Mutations at an antibody interface with a Moraxella HicB antitoxin

This site on the HicB family antitoxin of a type II toxin-antitoxin system, from an unclassified Moraxella, posed a mixed chemical problem. Hydrophobic side chains lay among charged ones along a helix and its neighboring loops, so an antibody Fv had to cover nonpolar surface while accommodating polar groups.

Target sequence: MTNTMTINDHEAIITFDSEIGLFYGEFIGLNGSAGFYGDSTDDLYEQGALSLHRFLEVCSEQGINPYQS

Starting Fv: VH: EVQLQQFGAELVKPGASVKISCKASGYTITDGYIDWVKQSHGKSLEWIGDILPESGLIVYNQKFKGKATLTVDKSSSTAYMELRSLTSEDTAIYYCARSRAGYIDHWGQGTSVTVSS VL: DIVMTQSPSSLSVSAGEKVTMSCKSSQSLEFIYDGVYALAWYQQKPGQPPKLLISGASKRASGVPDRFTGSGSGTDFTLTISSVQAEDLAVYYCQNYLTLTPTFGAGTKLELK

Folding the sequences together gives this model.
Amino acid sequence: MTNTMTINDHEAIITFDSEIGLFYGEFIGLNGSAGFYGDSTDDLYEQGALSLHRFLEVCSEQGINPYQS
Amino acid sequence: EVQLQQFGAELVKPGASVKISCKASGYTITDGYIDWVKQSHGKSLEWIGDILPESGLIVYNQKFKGKATLTVDKSSSTAYMELRSLTSEDTAIYYCARSRAGYIDHWGQGTSVTVSS
Amino acid sequence: DIVMTQSPSSLSVSAGEKVTMSCKSSQSLEFIYDGVYALAWYQQKPGQPPKLLISGASKRASGVPDRFTGSGSGTDFTLTISSVQAEDLAVYYCQNYLTLTPTFGAGTKLELK
């Protein structure tokens, strides 16, 4: 069973990073890496939204499709 | 002609707080993040955090959590950073900057903060 | 945190010479699987704030002269100045922006003989 969150209509897989004591999220289906850390559900939503926003900005700037196919 | 206007100097006592302003002009402040960067005399750059003015969401460098507080006033196009419990280790130049797509594309002139008794 | 290591710490060259400087990251900066790297270079002249030179490892910012070239991939990046000018006297910093918490290298100081 995988812990997942939906952030701005995008799915992320959530795991616990025991080395730093935080939850780690990674968006799936993207044409690159968009990870984030958080210490609560609310924090994860906020940090995930920022990570996604920045990833889409980079893709737009580079003229790259943000999604894998 | 994106500009980020900062005042040049602050002299403060140990234990006090200081609030540094950064006035954006030449663009809409919600177009990008406002980043804050510390540069101690003769030393490298340290990223403090950034704030997305559209939402008010913030990312802090863990080193500066509890030391720095970032805010933005969209109506005056001004971002602020408050530094609390100042010590001599906080003596530095503090830049505000705009970032888009993860990297900084414009820098303010910096505010020199000197902490002395 | 991603550690950014720059070398050398300083360079002394004559005007007109070619200069290269290195920036290495503790992990790959591949942001987009098509080889887009989350690395920027900044120039800081004495008494001035930093100024953006290069983003995406190799994309020159507006107004930056053609003599500045960024290259590299993965963990190894290079800034090259093909013919150094007097106004290029500065400290050059690399920065990763792969994660939400970017980090800077310690800088390479360029001096003219």

Structures and binding outcomes alike were computed predictions, not measurements. Numbering ran sequentially along each chain, and each trial mutated the template, the best design up to that point.

Trial 1. Predicted binding after heavy-chain Ala101Ser with light-chain Phe31Val was greatly reduced. The alanine had packed against target Glu57 and Val58, and the phenylalanine against target Phe55 and Val58. The variant could not be placed reliably, leaving the cause unresolved.

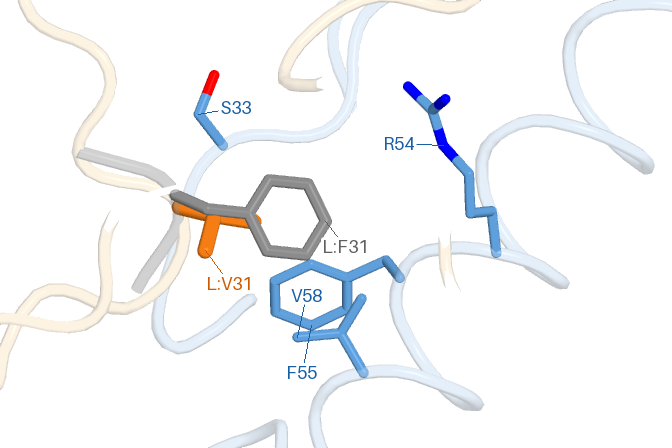
Light-chain Phe31Val beside target Phe55 and Val58, with the old side chain gray, the new one orange and target residues blue. Here and below, any dashes link polar atoms that lie close in one sampled model; the text counts only contacts that most of the models share.

Trial 2. The heavy-chain Tyr33Phe/Leu52Pro change seemed to hurt modelled binding badly. Both original residues had rested against target Leu50 and His53, with the tyrosine also hydrogen-bonded to that histidine. No dependable binding mode remained, perhaps because phenylalanine lacks the hydroxyl or because proline distorted the loop.

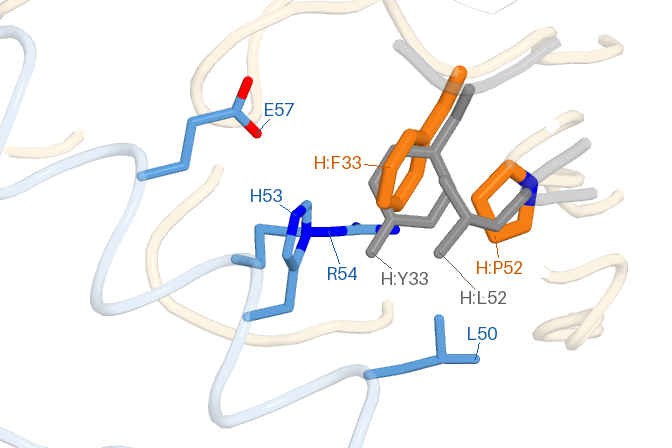
Heavy-chain Tyr33Phe/Leu52Pro beside target Leu50 and His53.

Trial 3. The predicted affinity with heavy-chain Gly102Gln and light-chain Ile32Lys trailed the template's by far. The glycine had grazed target Arg54, while the isoleucine had covered target Phe55 and Ile64. The variant's placement was uncertain, but crowding by glutamine or a charge on that hydrophobic patch could have been responsible.

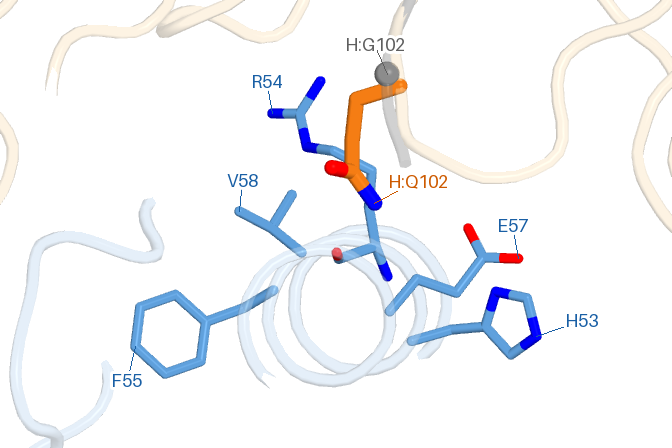
Heavy-chain Gly102Gln, overlaid on the template's pose, near target Arg54, Glu57 and Val58.

Trial 4. Grafting heavy-chain Ala101Phe and light-chain Phe31Gln onto the template left its predicted grip about the same, and neither was kept. Both positions retained their backbone hydrogen bonds. The new phenylalanine packed against target Glu61 instead of Val58, and light-chain Lys59 gained a salt bridge to that glutamate. These contacts may have offset the light chain's lost packing on target Phe55 and a lost hydrogen bond to target Arg54.

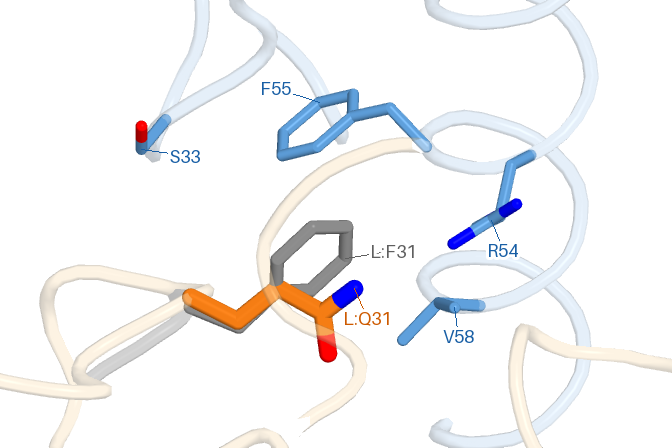
Light-chain Phe31Gln beside target Ser33, Phe55 and Val58.

Trial 5. Predicted binding after heavy-chain Leu57Tyr with light-chain Ile32Leu improved, and this variant became the template. The tyrosine kept contact with target Glu46 and Leu50 and also reached Ala49, while the leucine added target Gly32 to Phe55 and Ile64. Broader packing plausibly outweighed the loss of light-chain backbone bonds to target Asn31 and Ser33, although neither mutation was tested alone.

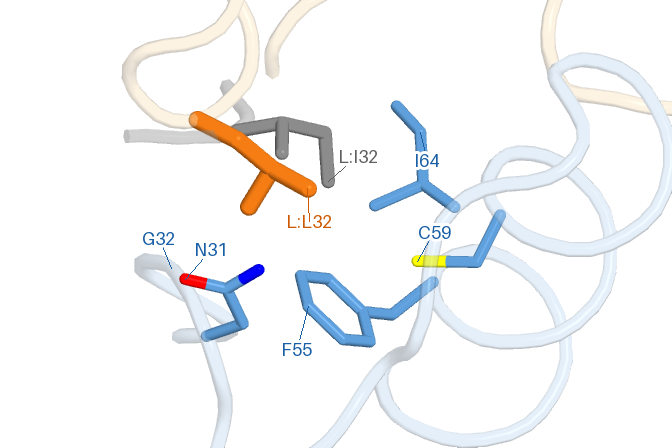
Light-chain Ile32Leu beside target Gly32, Phe55 and Ile64.

Trial 6. The heavy-chain Ile58Thr/Arg100Lys change seemed to do little to computed binding, and the template stood. Threonine, like isoleucine, bonded to target Glu46 and Gln47 through its backbone, and lysine, like arginine, only brushed target Glu57. Neither interaction appeared to need the original side chain.

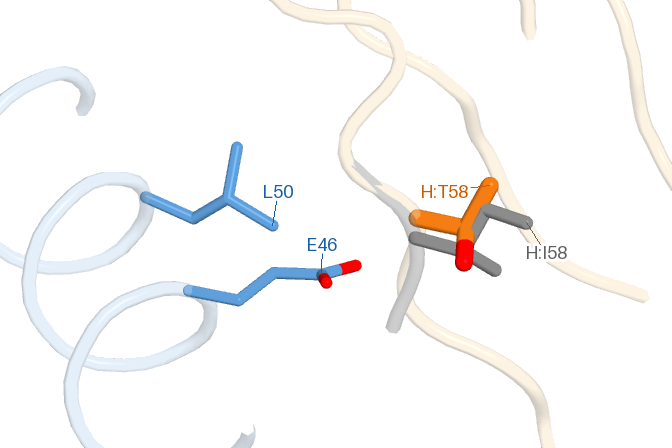
Heavy-chain Ile58Thr beside target Glu46 and Leu50.

Trial 7. The expected affinity with heavy-chain Ala101Thr/Tyr103Thr and light-chain Thr99Val fell far below the template's. Heavy-chain Thr101 and light-chain Val99 preserved their predecessors' contacts, but heavy-chain Thr103 lost the tyrosine's packing and hydrogen bond with target Glu61. Its shorter reach was a likely, though unproven, explanation.

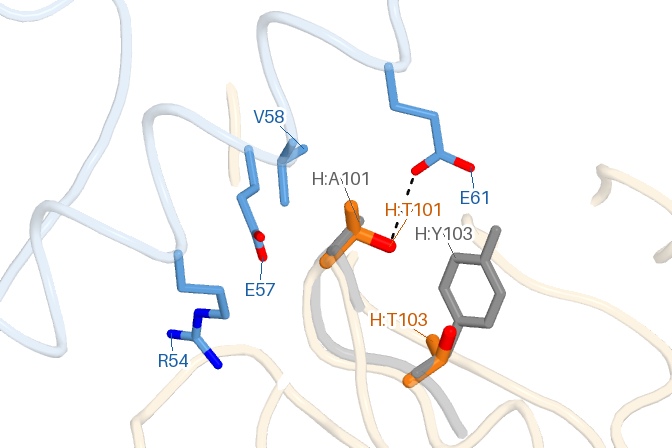
Heavy-chain Ala101Thr/Tyr103Thr beside target Glu57, Val58 and Glu61.

Trial 8. Introducing heavy-chain Tyr33Asn and light-chain Tyr97Asp greatly loosened the modelled grip. The first mutation removed the ring lying against target Leu50 and His53, and the second replaced a residue at the edge of target Arg54. Although aspartate can pair with arginine, no convincing complex emerged.

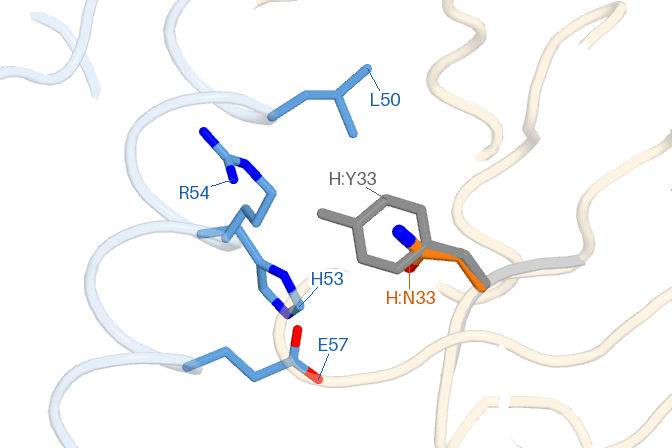
Heavy-chain Tyr33Asn, overlaid on the template's pose, near target Leu50 and His53.

Trial 9. Computed binding after heavy-chain Tyr57His/Tyr103Lys was reduced. Histidine no longer reached target Ala49, and lysine replaced the packing and hydrogen bond at target Glu61 with a salt bridge. The light chain recovered its backbone bonds to target Asn31 and Ser33, but these polar gains apparently did not compensate for the tyrosines.

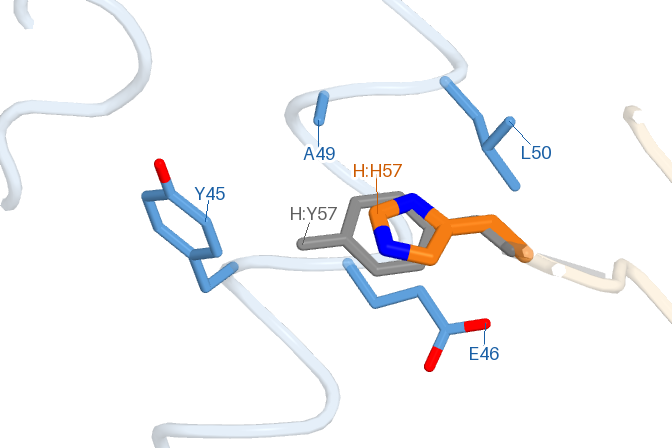
Heavy-chain Tyr57His beside target Glu46, Ala49 and Leu50.

Trial 10. The light-chain Tyr97Phe/Leu100Ser change appeared to hurt predicted binding severely. Phenylalanine lost the tyrosine's faint contact with target Arg54. The leucine had packed against target Ser51 and Arg54, whereas serine scarcely reached the arginine, suggesting that nonpolar bulk mattered there.

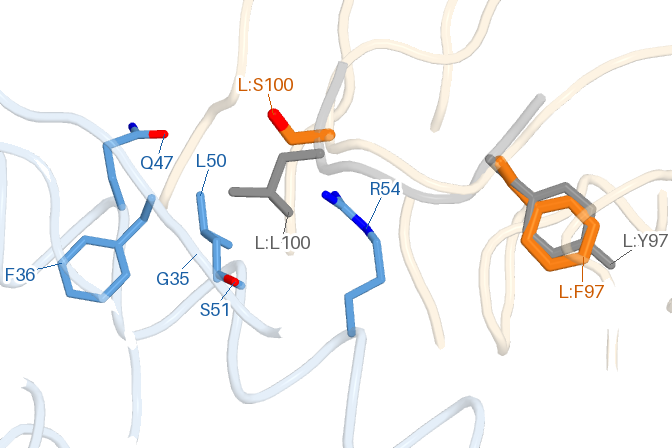
Light-chain Tyr97Phe/Leu100Ser beside target Leu50, Ser51 and Arg54.

Trial 11. The computed affinity with heavy-chain Tyr33Asn/Arg100Phe and light-chain Tyr97Asn lagged far behind the template's. The Fv adopted a different pose, in which heavy-chain residue 33 left target Leu50 and His53, and heavy-chain Phe100 made no lasting contact. Light-chain Asn97 hydrogen-bonded to target Met1 and Asn3, apparently a poor substitute for the helix contacts.

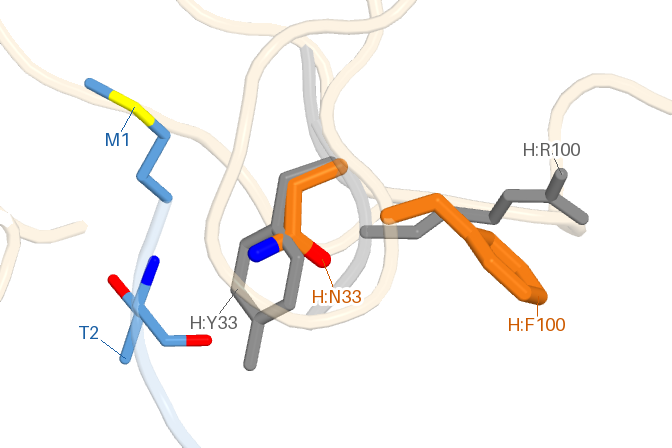
Heavy-chain Tyr33Asn/Arg100Phe near target Met1 and Thr2, with the template overlaid on the variant's pose.

Trial 12. Grafting light-chain Phe31Ile/Tyr33Asn onto the template improved its predicted grip, and both mutations were carried forward. Isoleucine gave up target Phe55 but kept Val58 and restored the backbone bond to target Ser33. Where the tyrosine had made no persistent contact, asparagine engaged target Asn31 through packing, backbone pairing and further hydrogen bonding. Light-chain Leu32 also gained target Val58 and Gln62, suggesting that smaller neighbors let the loop seat more closely.

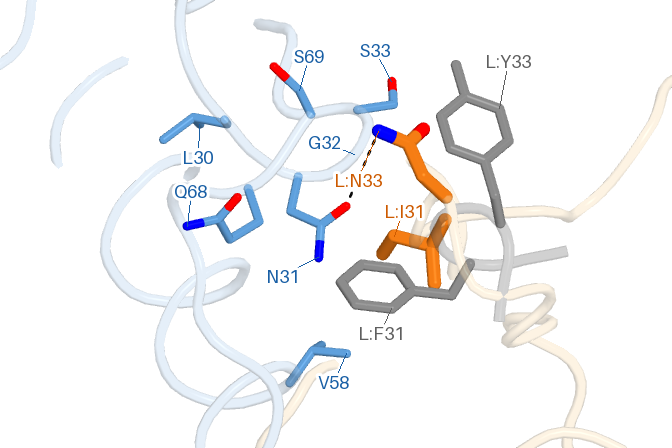
Light-chain Phe31Ile/Tyr33Asn beside target Asn31, Ser33 and Val58.

Trial 13. Modelled binding after heavy-chain Tyr57Arg/Ile58Leu dropped sharply. Arginine formed a salt bridge with target Glu46 but lost Ala49, while leucine kept the backbone bond to target Gln47 and lost that to Glu46. As in trial 9, a charge pair seemed unable to replace the former contacts, possibly because charged groups are costly to desolvate.

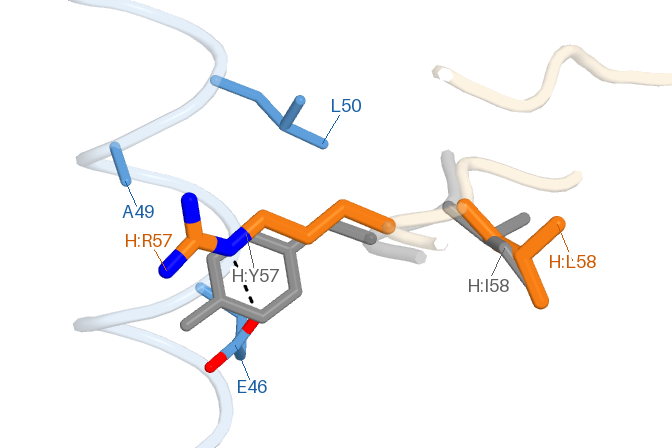
Heavy-chain Tyr57Arg/Ile58Leu beside target Glu46, Ala49 and Leu50.

Trial 14. Heavy-chain Ile58Thr/Arg100Lys with light-chain Glu30Leu seemed to help predicted binding, and the variant became the template. The heavy-chain contacts were unchanged, and the leucine lightly touched target Ser33, where glutamate had made no stable contact. The heavy-chain pair had been neutral in trial 6, which pointed toward the light-chain mutation, but that comparison used an earlier template. The contacts did not explain the gain.

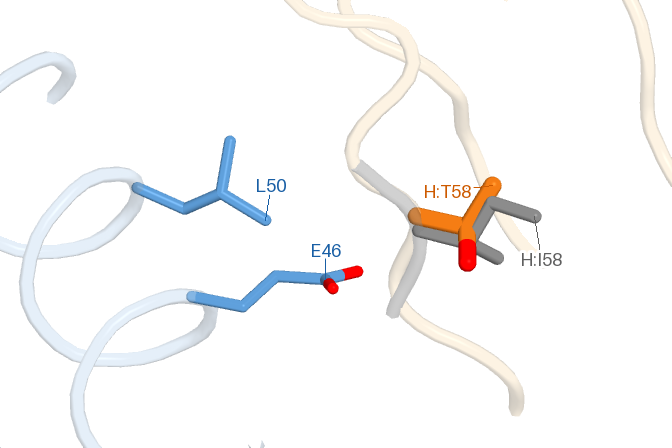
Heavy-chain Ile58Thr beside target Glu46 and Leu50.

Trial 15. The predicted affinity with heavy-chain Asp50Asn/Leu52Ile and light-chain Ile31Pro fell far short of the template's. The aspartate had made no consistent contact, the leucine had packed against target Leu50 and His53, and light-chain Ile31 had paired backbones with target Ser33. No reliable pose was found. Proline, which restricts the backbone and lacks an amide hydrogen, may have disrupted that pairing, although the other mutations could also have contributed.

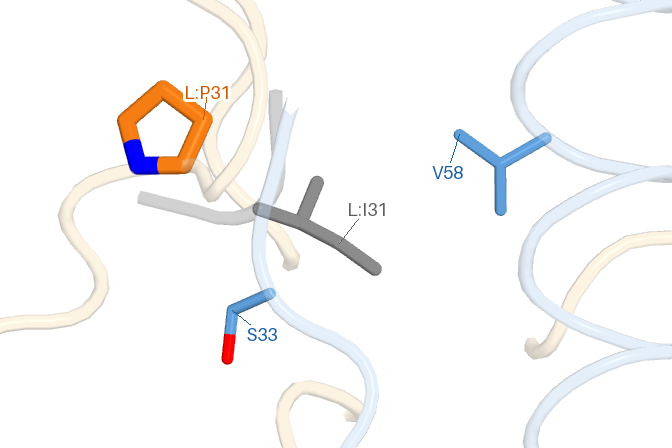
Light-chain Ile31Pro, overlaid on the template's pose, near target Ser33 and Val58.

The best design came from trial 14, with a confidently modelled interface and far better predicted binding than the start. It carried heavy-chain Leu57Tyr/Ile58Thr/Arg100Lys and light-chain Glu30Leu/Phe31Ile/Ile32Leu/Tyr33Asn.

Final Fv: VH: EVQLQQFGAELVKPGASVKISCKASGYTITDGYIDWVKQSHGKSLEWIGDILPESGYTVYNQKFKGKATLTVDKSSSTAYMELRSLTSEDTAIYYCARSKAGYIDHWGQGTSVTVSS VL: DIVMTQSPSSLSVSAGEKVTMSCKSSQSLLILNDGVYALAWYQQKPGQPPKLLISGASKRASGVPDRFTGSGSGTDFTLTISSVQAEDLAVYYCQNYLTLTPTFGAGTKLELK

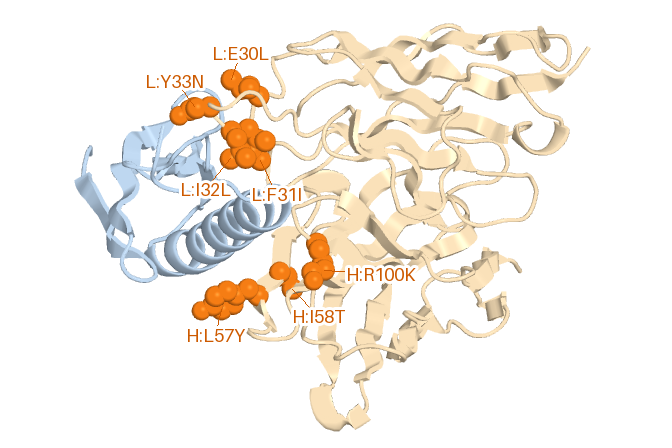
The final complex, with the target pale blue, the binder pale orange and side chains that differ from the start as orange spheres.

Along the target helix, the predictions favored tyrosines at heavy-chain 33 (against target Leu50 and His53), 57 (target Glu46, Ala49 and Leu50) and 103 (target Glu61). Leucines at heavy-chain 52 and light-chain 100 completed the packing around target Leu50. Heavy-chain 58 and 101 supplied backbone hydrogen bonds and accepted more than one side chain.

Toward the target loops, the predictions favored aliphatic residues at light-chain 31 and 32, together covering target Phe55, Val58 and Ile64, and small polar residues at light-chain 33 and 34 for hydrogen bonding to target Asn31. They disfavored shrinking the helix-facing side chains, trading tyrosines for salt bridges, placing a charge at light-chain 32, and putting proline into the contact loops. Because every trial combined mutations, each single-position preference remained an inference.